Biochemist: A tyrosine sits among glutamates on one helix of our target, a DUF433 domain-containing protein from Actinomycetota.

The target sequence is: MRQRLSEGARRAHMPERTLAQRYVEEGLRHDAHPLIQFLDGPSGRRASLVGRGLNVWEVVATVRDNEGSINEAAEYLQIPIGLVEAAVAYYGEYRDEVDAEIELNEAEYERGRAAAIAGEQALRG

The starting nanobody, numbered sequentially along its chain, is: QVQLVESGGGLVQAGGSLRLSCAASGFTYNPRRYAWYRQAPGKEREWVAAIKGRRGSTKYADSVKGRFTISRDNAKNTVYLQMNSLKPEDTAVYYCYVGSGKSYWGQGTQVTVSA

Computed backbone of the complex, before any changes:
Amino acid sequence: MRQRLSEGARRAHMPERTLAQRYVEEGLRHDAHPLIQFLDGPSGRRASLVGRGLNVWEVVATVRDNEGSINEAAEYLQIPIGLVEAAVAYYGEYRDEVDAEIELNEAEYERGRAAAIAGEQALRG
Amino acid sequence: QVQLVESGGGLVQAGGSLRLSCAASGFTYNPRRYAWYRQAPGKEREWVAAIKGRRGSTKYADSVKGRFTISRDNAKNTVYLQMNSLKPEDTAVYYCYVGSGKSYWGQGTQVTVSA
């Protein structure tokens, strides 16, 4: 246990205590929302539907694209309606987090570029 | 394994048209947003067009606006780029892109526009 935490903290470039606190928080969220996991991505760590690689923010944004219809969002995304319901339930508890992620994606769309590409361009000399 | 496969590229005279296709496979869901990028020899990859959402909201780079049209067939998980009034400066490798969970790029399809 401790060796794995130490190794993980080195890879994530953060103190062990900080990583442990993150894991505890994510574990508690997973207990409350068993179809939600947390994954690293180009724009940071995100809540995601287990087994799909689909972030909660994208599901919620798609529900909005379909005028709040969970059924139409499930049809568009081609996933079971229960997964859309799980993402919406998570959103109901963590609105500010998910809204911020949606806002970031809208900004990328308005600027016409991927976040990873934009970040790399900003860092190039 | 997620794959994006472009097709429809080729050699065409200036003023001509081509329709590119991007077939998405290996996703266990239909991504919300698709984009096209292109890269000419010796230049950086540049964004061309994007399509988002069920209603097909679109956005275009100024250099192609009015000439190119992005569209999608949600049932086939396929995105198209209709390219009209082609110019020699449109010559590039065209790439399909999906930023959903991860960044996914296609292998590219060559478009060559002769004077």

Structural biologist: That is target Tyr109, part of a largely helical, acidic site that also includes Asp65, Tyr76 and Glu106. Every structure and binding effect here is computed, with nothing measured. Each round alters the parent sequence, the best nanobody so far.

Biochemist: Start with lysine in place of Arg32 and glutamate in place of Ser57. In CDR1, Arg32 forms salt bridges with target Asp65 and Glu106; Ser57 in CDR2 grazes target Tyr109.

Structural biologist: Predicted binding is sharply reduced, with no reliable placement. Lysine may lack arginine's reach, or the acidic site may repel glutamate.

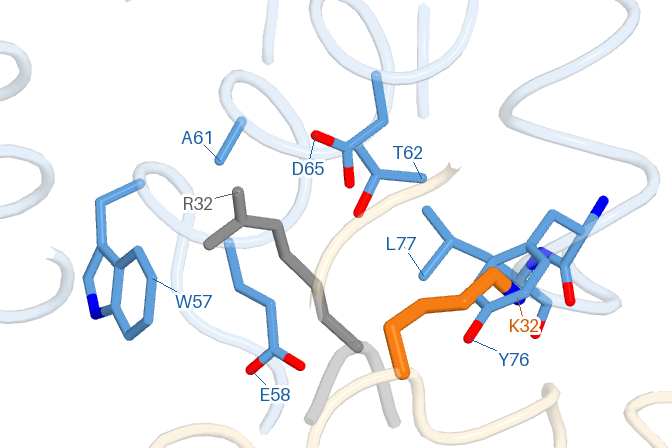
Lysine in place of Arg32, overlaid on the earlier pose near target Glu58 and Asp65, with the old side chain gray, the new orange and target residues blue. These views use one predicted model apiece and draw its polar contacts as dashes; only those that persist from model to model count as bonds in the text.

Biochemist: What about tyrosine in place of Gly53 and lysine in place of Arg54, in CDR2? The glycine brushes target Asp65 and Tyr76; the arginine rests against Tyr76.

Structural biologist: The pair is predicted to impair binding greatly. The new tyrosine meets both target residues and hydrogen-bonds to Asp65's backbone, but lysine finds no lasting partner. Arginine's flat tip may suit Tyr76 better.

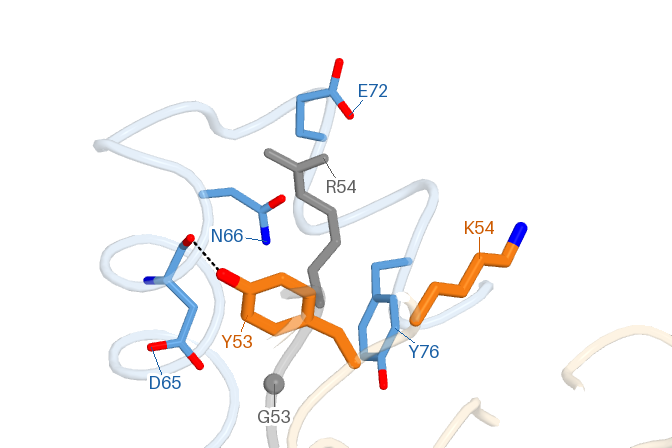
Tyrosine in place of Gly53 and lysine in place of Arg54, with target Asp65 and Tyr76.

Biochemist: Try lysine in place of Pro31 and threonine in place of Ser103. The proline's backbone hydrogen-bonds to target Tyr76; the CDR3 serine skims target Pro42.

Structural biologist: That is far inferior by the score, and its position is uncertain. Proline's rigidity may help shape CDR1.

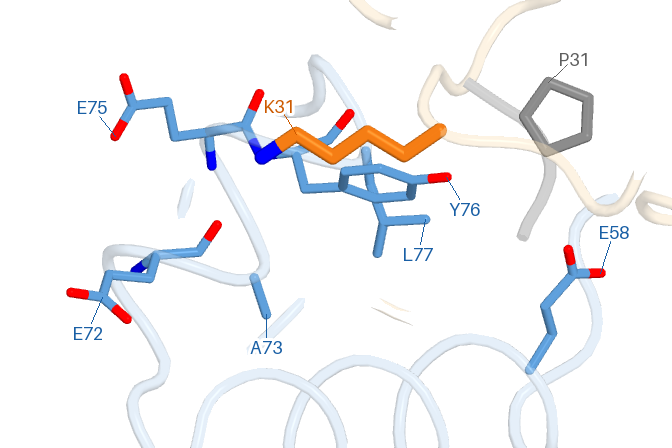
Lysine in place of Pro31, overlaid on the earlier pose near target Tyr76.

Biochemist: And leucine in place of Tyr29, with asparagine in place of Lys52? Tyr29 touches target Leu54 and hydrogen-bonds to target Gly53's backbone; Lys52 pairs with target Glu106.

Structural biologist: It is predicted to bind much worse, without a dependable pose. Losing a charge suited to this acidic surface is one plausible cause.

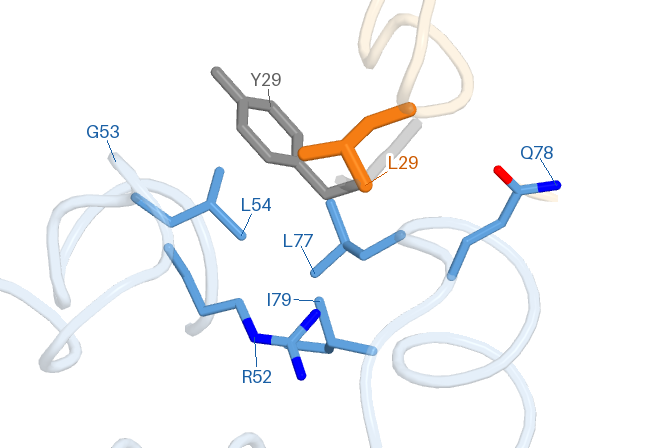
Leucine in place of Tyr29, with target Gly53 and Leu54.

Biochemist: Take aspartate in place of Gly53, beside target Asp65, and serine in place of Arg55, which pairs with target Glu67.

Structural biologist: These swaps are predicted to destabilize the complex severely. No pose is trustworthy, but both make CDR2 more negative near target acids, suggesting repulsion.

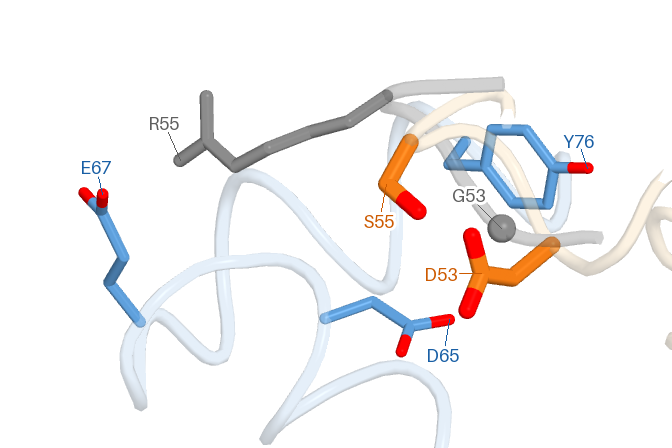
Aspartate in place of Gly53 and serine in place of Arg55, overlaid on the earlier pose near target Asp65 and Glu67.

Biochemist: Now lysine in place of Arg55, that Glu67 partner, and leucine in place of Gly99, which has no stable contact from CDR3.

Structural biologist: Predicted binding is improved, making this the parent sequence. The nanobody shifts, Leu99 lies against target Asn105, and Tyr29 reaches target Ile79. Lys55 only grazes the target, so leucine filling a gap is plausible, though neither swap is isolated.

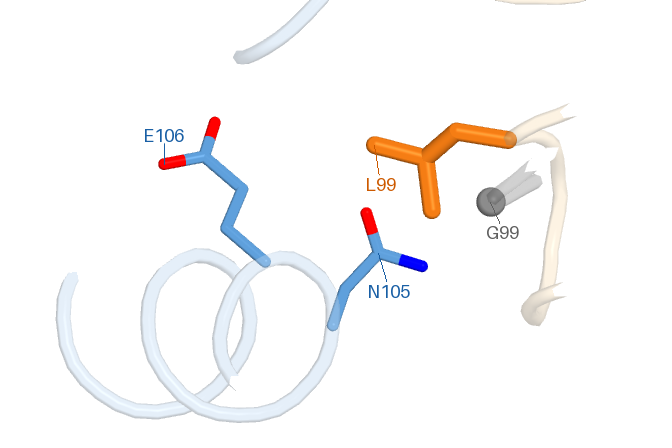
Leucine in place of Gly99 near target Asn105 and Glu106, with the old binder overlaid on the new pose.

Biochemist: Consider serine in place of Gly101 and lysine in place of Ser103. Gly101's backbone hydrogen-bonds to target Asn105, and Ser103 hydrogen-bonds to target Glu108.

Structural biologist: This is superior by the score and becomes the parent sequence. Ser101 keeps the backbone bond, Lys103 forms a salt bridge with Glu108, and Lys52 gains one with target Asp65. Charge pairing and a less flexible loop could both contribute.

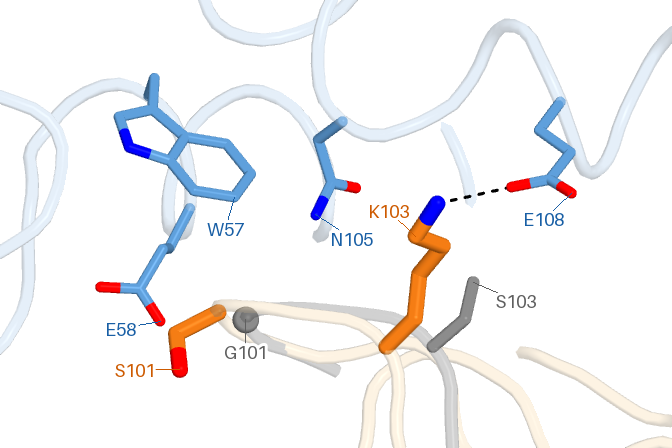
Serine in place of Gly101 and lysine in place of Ser103, with target Asn105 and Glu108.

Biochemist: How about valine in place of Asn30 and tyrosine in place of Lys102? Asn30 touches target Tyr76 and hydrogen-bonds to its backbone; Lys102 brushes target Asn105.

Structural biologist: It is predicted to bind worse. Val30 contacts target Tyr76 through Gln78, and Tyr102 meets target Pro42, but the pose moves and Arg32 loses its bond to Asn105. The new contacts apparently fail to compensate.

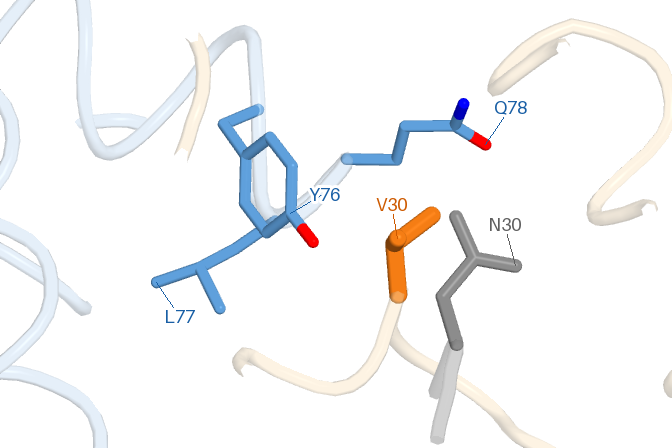
Valine in place of Asn30, with target Tyr76, Leu77 and Gln78.

Biochemist: Suppose we put histidine in place of Arg32, which bonds with target Asp65, Asn105 and Glu106, and glycine in place of Ser101, backbone-bonded to Asn105.

Structural biologist: Predicted binding is greatly reduced, leaving the arrangement unclear. Shorter and mostly neutral, histidine probably cannot bridge those acids.

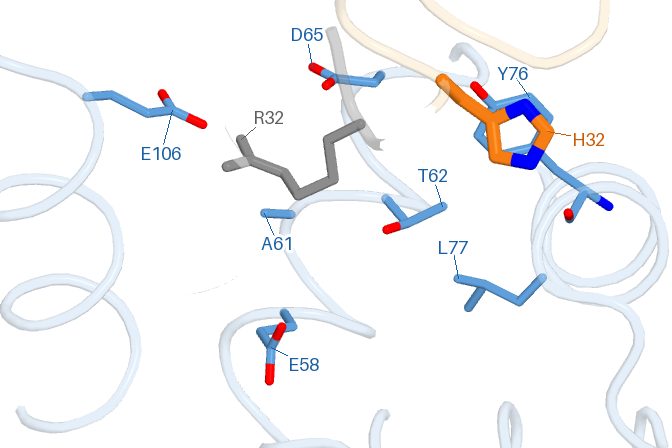
Histidine in place of Arg32, overlaid on the earlier pose near target Asp65 and Glu106.

Biochemist: And glycine in place of Ser101, that Asn105 partner, with leucine in place of Asn30, the Tyr76 partner?

Structural biologist: The variant is far inferior by the score, with no credible placement. Leucine lacks asparagine's hydrogen-bonding amide, and glycine may loosen CDR3; either could matter.

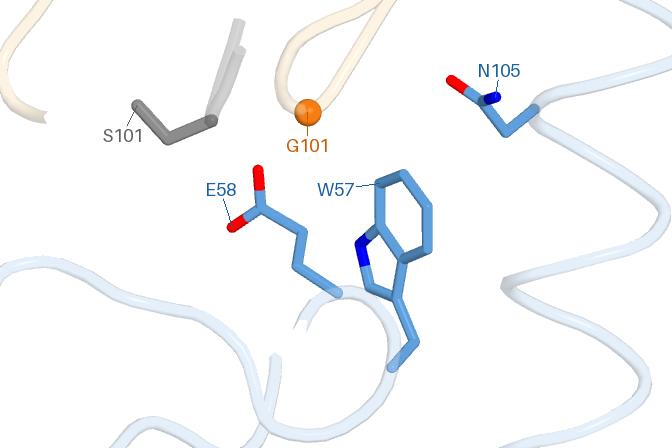
Glycine in place of Ser101, with target Glu58 and Asn105.

Biochemist: Take isoleucine in place of Arg32, the Asp65 and Glu106 partner, and proline in place of Arg54, which now pairs with target Glu72 and touches Glu75 and Tyr76.

Structural biologist: Together they are predicted to destabilize the complex greatly. In a shifted pose, Ile32 meets target Trp57 and Glu58, and Pro54 meets Asp65 and Tyr76. Such uncharged contacts seem poor substitutes for salt bridges.

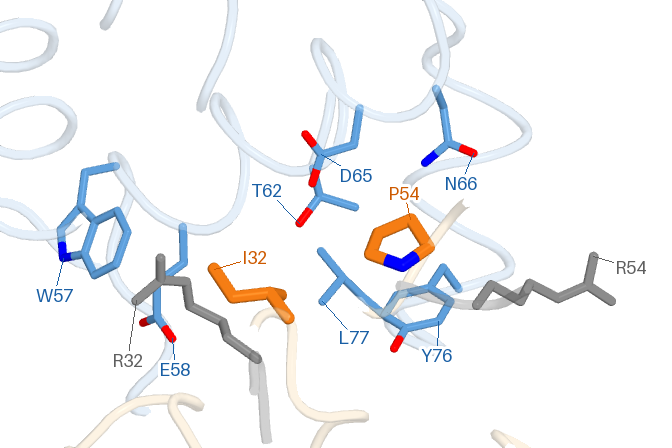
Isoleucine in place of Arg32 and proline in place of Arg54, with target Trp57, Glu58, Asp65 and Tyr76.

Biochemist: What of histidine in place of Asn30, bonded to target Tyr76, and glutamine in place of Lys59, which grazes target Arg113 from CDR2?

Structural biologist: Predicted binding is essentially unchanged, and the parent sequence stays. His30 still touches Tyr76 without the hydrogen bond, suggesting that bond is dispensable. Gln59 remains peripheral.

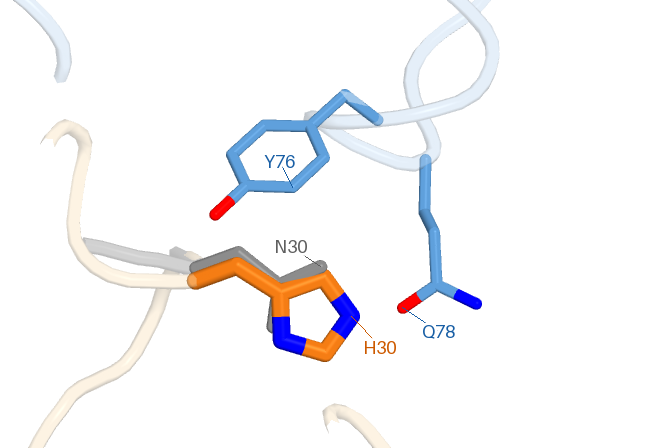
Histidine in place of Asn30, with target Tyr76 and Gln78.

Biochemist: Try isoleucine in place of Leu99, which lies against target Asn105 and Tyr109, and aspartate in place of Ser100, backbone-bonded to Asn105.

Structural biologist: That is predicted to impair binding severely. Ile99 contacts target Glu108 and Tyr109, while Asp100 sits near target Glu58, a likely repulsion. The pose shifts, and Arg33 loses salt bridges to target Asp65 and Glu110.

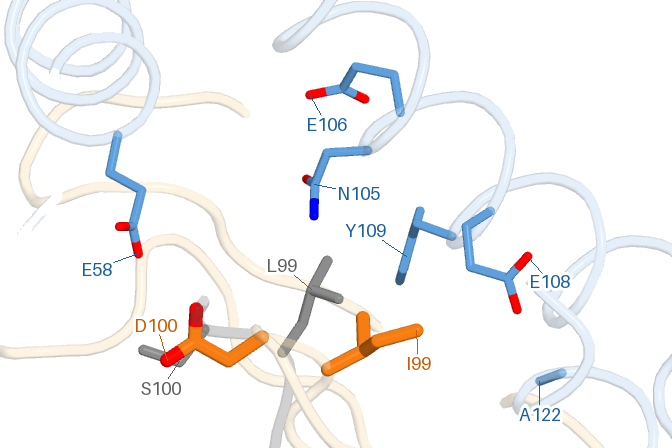
Isoleucine in place of Leu99 and aspartate in place of Ser100, with target Glu58, Glu108 and Tyr109.

Biochemist: Now glutamine in place of Tyr29 and glutamate in place of Lys59, near target Arg113. The tyrosine touches target Leu54, Leu77 and Ile79 and hydrogen-bonds to target Arg52's backbone.

Structural biologist: It is predicted to bind about equally well, and is not kept. Gln29 retains only Leu54, while Glu59 forms a salt bridge with Arg113. Loss and gain may cancel.

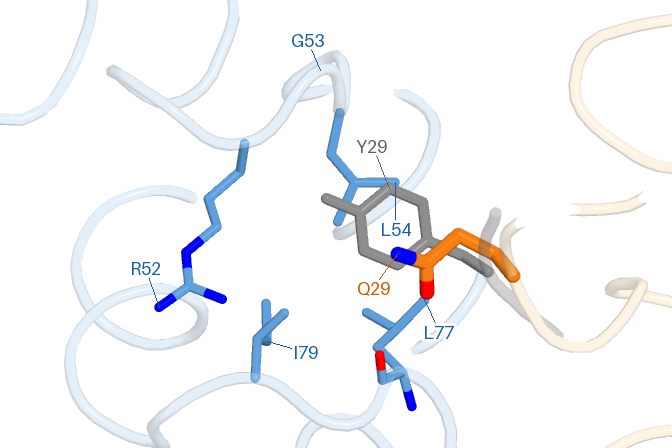
Glutamine in place of Tyr29, with target Arg52, Leu54, Leu77 and Ile79.

Biochemist: And serine in place of Arg32 with isoleucine in place of Arg33? Both arginines pair with target Asp65 and Glu106; Arg33 also reaches Glu110 and Tyr109.

Structural biologist: Predicted binding is drastically reduced. The nanobody moves, Ser32 skims target Thr62 and Tyr76, and Ile33 keeps only Tyr109. The acidic cluster has probably lost its main counterweight.

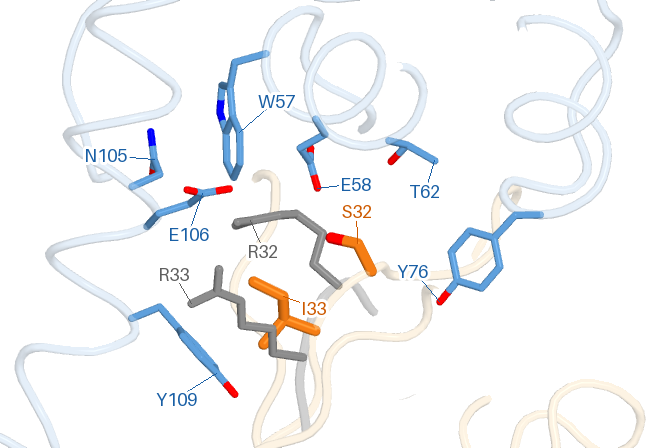
Serine in place of Arg32 and isoleucine in place of Arg33, with target Thr62, Tyr76, Glu106 and Tyr109.

Biochemist: Consider aspartate in place of Lys55, which brushes target Glu72, and alanine in place of Ser101, backbone-bonded to target Asn105.

Structural biologist: This is predicted to bind far worse, with no reliable pose. Aspartate may repel Glu72, though the missing serine hydroxyl could also count.

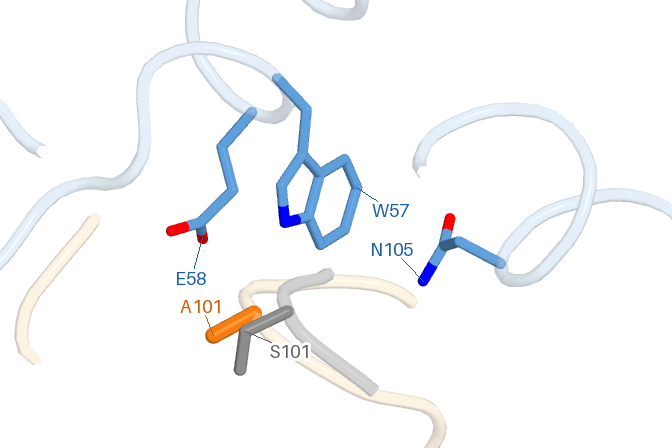
Alanine in place of Ser101, overlaid on the earlier pose near target Glu58 and Asn105.

Biochemist: What about asparagine in place of Gly53, close to target Asp65, Asn66 and Tyr76, and threonine in place of Ser100, backbone-bonded to target Asn105?

Structural biologist: It is much inferior by the score. Asn53 hydrogen-bonds to Asn66 and Thr100 keeps its bond, but the pose shifts and Arg33 loses Asp65 and Glu110. Added bulk at either position may displace the loops.

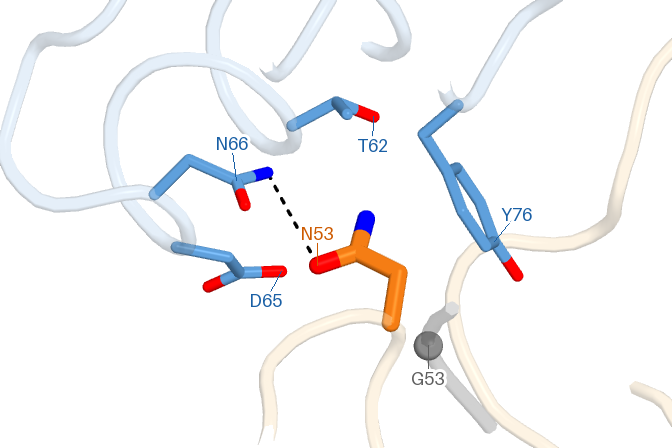
Asparagine in place of Gly53, with target Asp65, Asn66 and Tyr76.

Biochemist: Take tryptophan in place of Tyr97, against target Tyr109 in CDR3, and valine in place of Lys103, paired with target Glu108.

Structural biologist: These are predicted to destabilize the complex greatly. Both retain their neighbours, but valine cannot form a salt bridge, and Arg33 loses Tyr109 and Glu110, perhaps crowded by the larger ring.

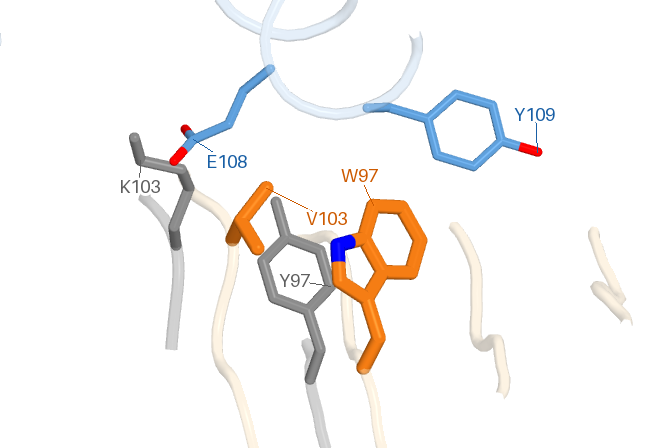
Tryptophan in place of Tyr97 and valine in place of Lys103, with target Glu108 and Tyr109.

Biochemist: And phenylalanine in place of Tyr34, a CDR1 residue without lasting target contact, with serine in place of Leu99, against target Asn105 and Tyr109?

Structural biologist: Predicted binding is reduced. Phe34 stays out of contact, while Ser99 hydrogen-bonds to target Asn105 and Glu108 in a shifted pose. Leucine's nonpolar bulk may be worth more than those bonds.

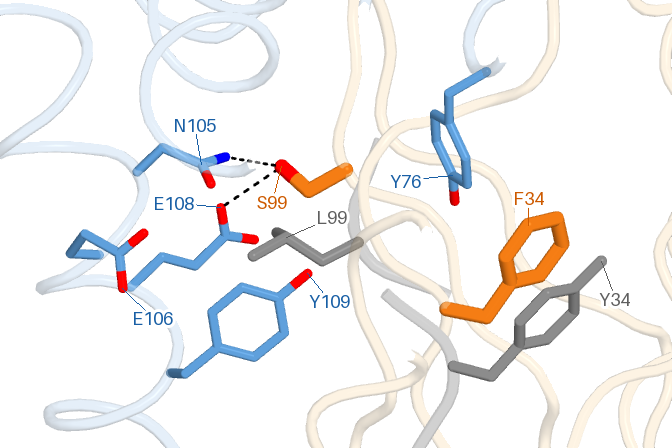
Phenylalanine in place of Tyr34 and serine in place of Leu99, with target Asn105, Glu108 and Tyr109.

Biochemist: Which design comes out best?

Structural biologist: The round seven parent sequence, carrying Lys55, Leu99, Ser101 and Lys103. It is predicted to bind far better than the start, with a confidently modelled interface.

Its sequence is: QVQLVESGGGLVQAGGSLRLSCAASGFTYNPRRYAWYRQAPGKEREWVAAIKGRKGSTKYADSVKGRFTISRDNAKNTVYLQMNSLKPEDTAVYYCYVLSSKKYWGQGTQVTVSA

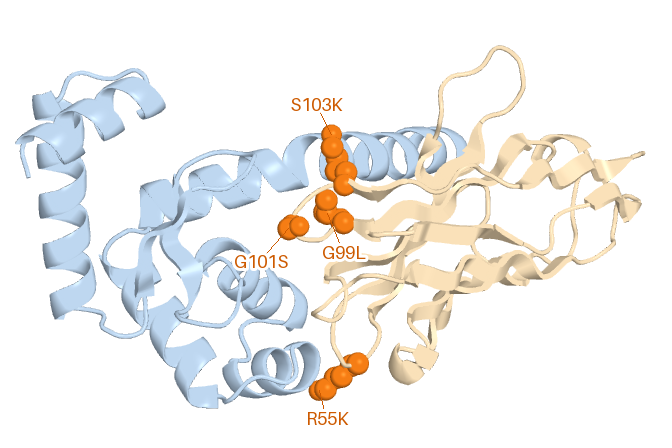
The final complex, target pale blue and binder pale orange, with side chains that differ from the start as orange spheres.

Biochemist: So what does this target want?

Structural biologist: The predictions favor positive side chains facing its acids: Arg32 and Arg33 at target Asp65 and Glu106, Lys52 at Asp65, Arg54 at Glu72, and Lys103 at Glu108. Around target Tyr109 they favor nonpolar contact from framework Trp47, Tyr97 and Leu99. Nanobody Pro31, Ser100 and Ser101 supply backbone hydrogen bonds to target Tyr76 and Asn105.

Because swaps come in pairs, individual preferences remain inferences. Nanobody positions 29, 30 and 59 tolerate some change, with an acid acceptable at 59 beside target Arg113. The predictions argue against replacing Arg32, enlarging Gly53, or placing acids at nanobody positions 53, 55 or 100.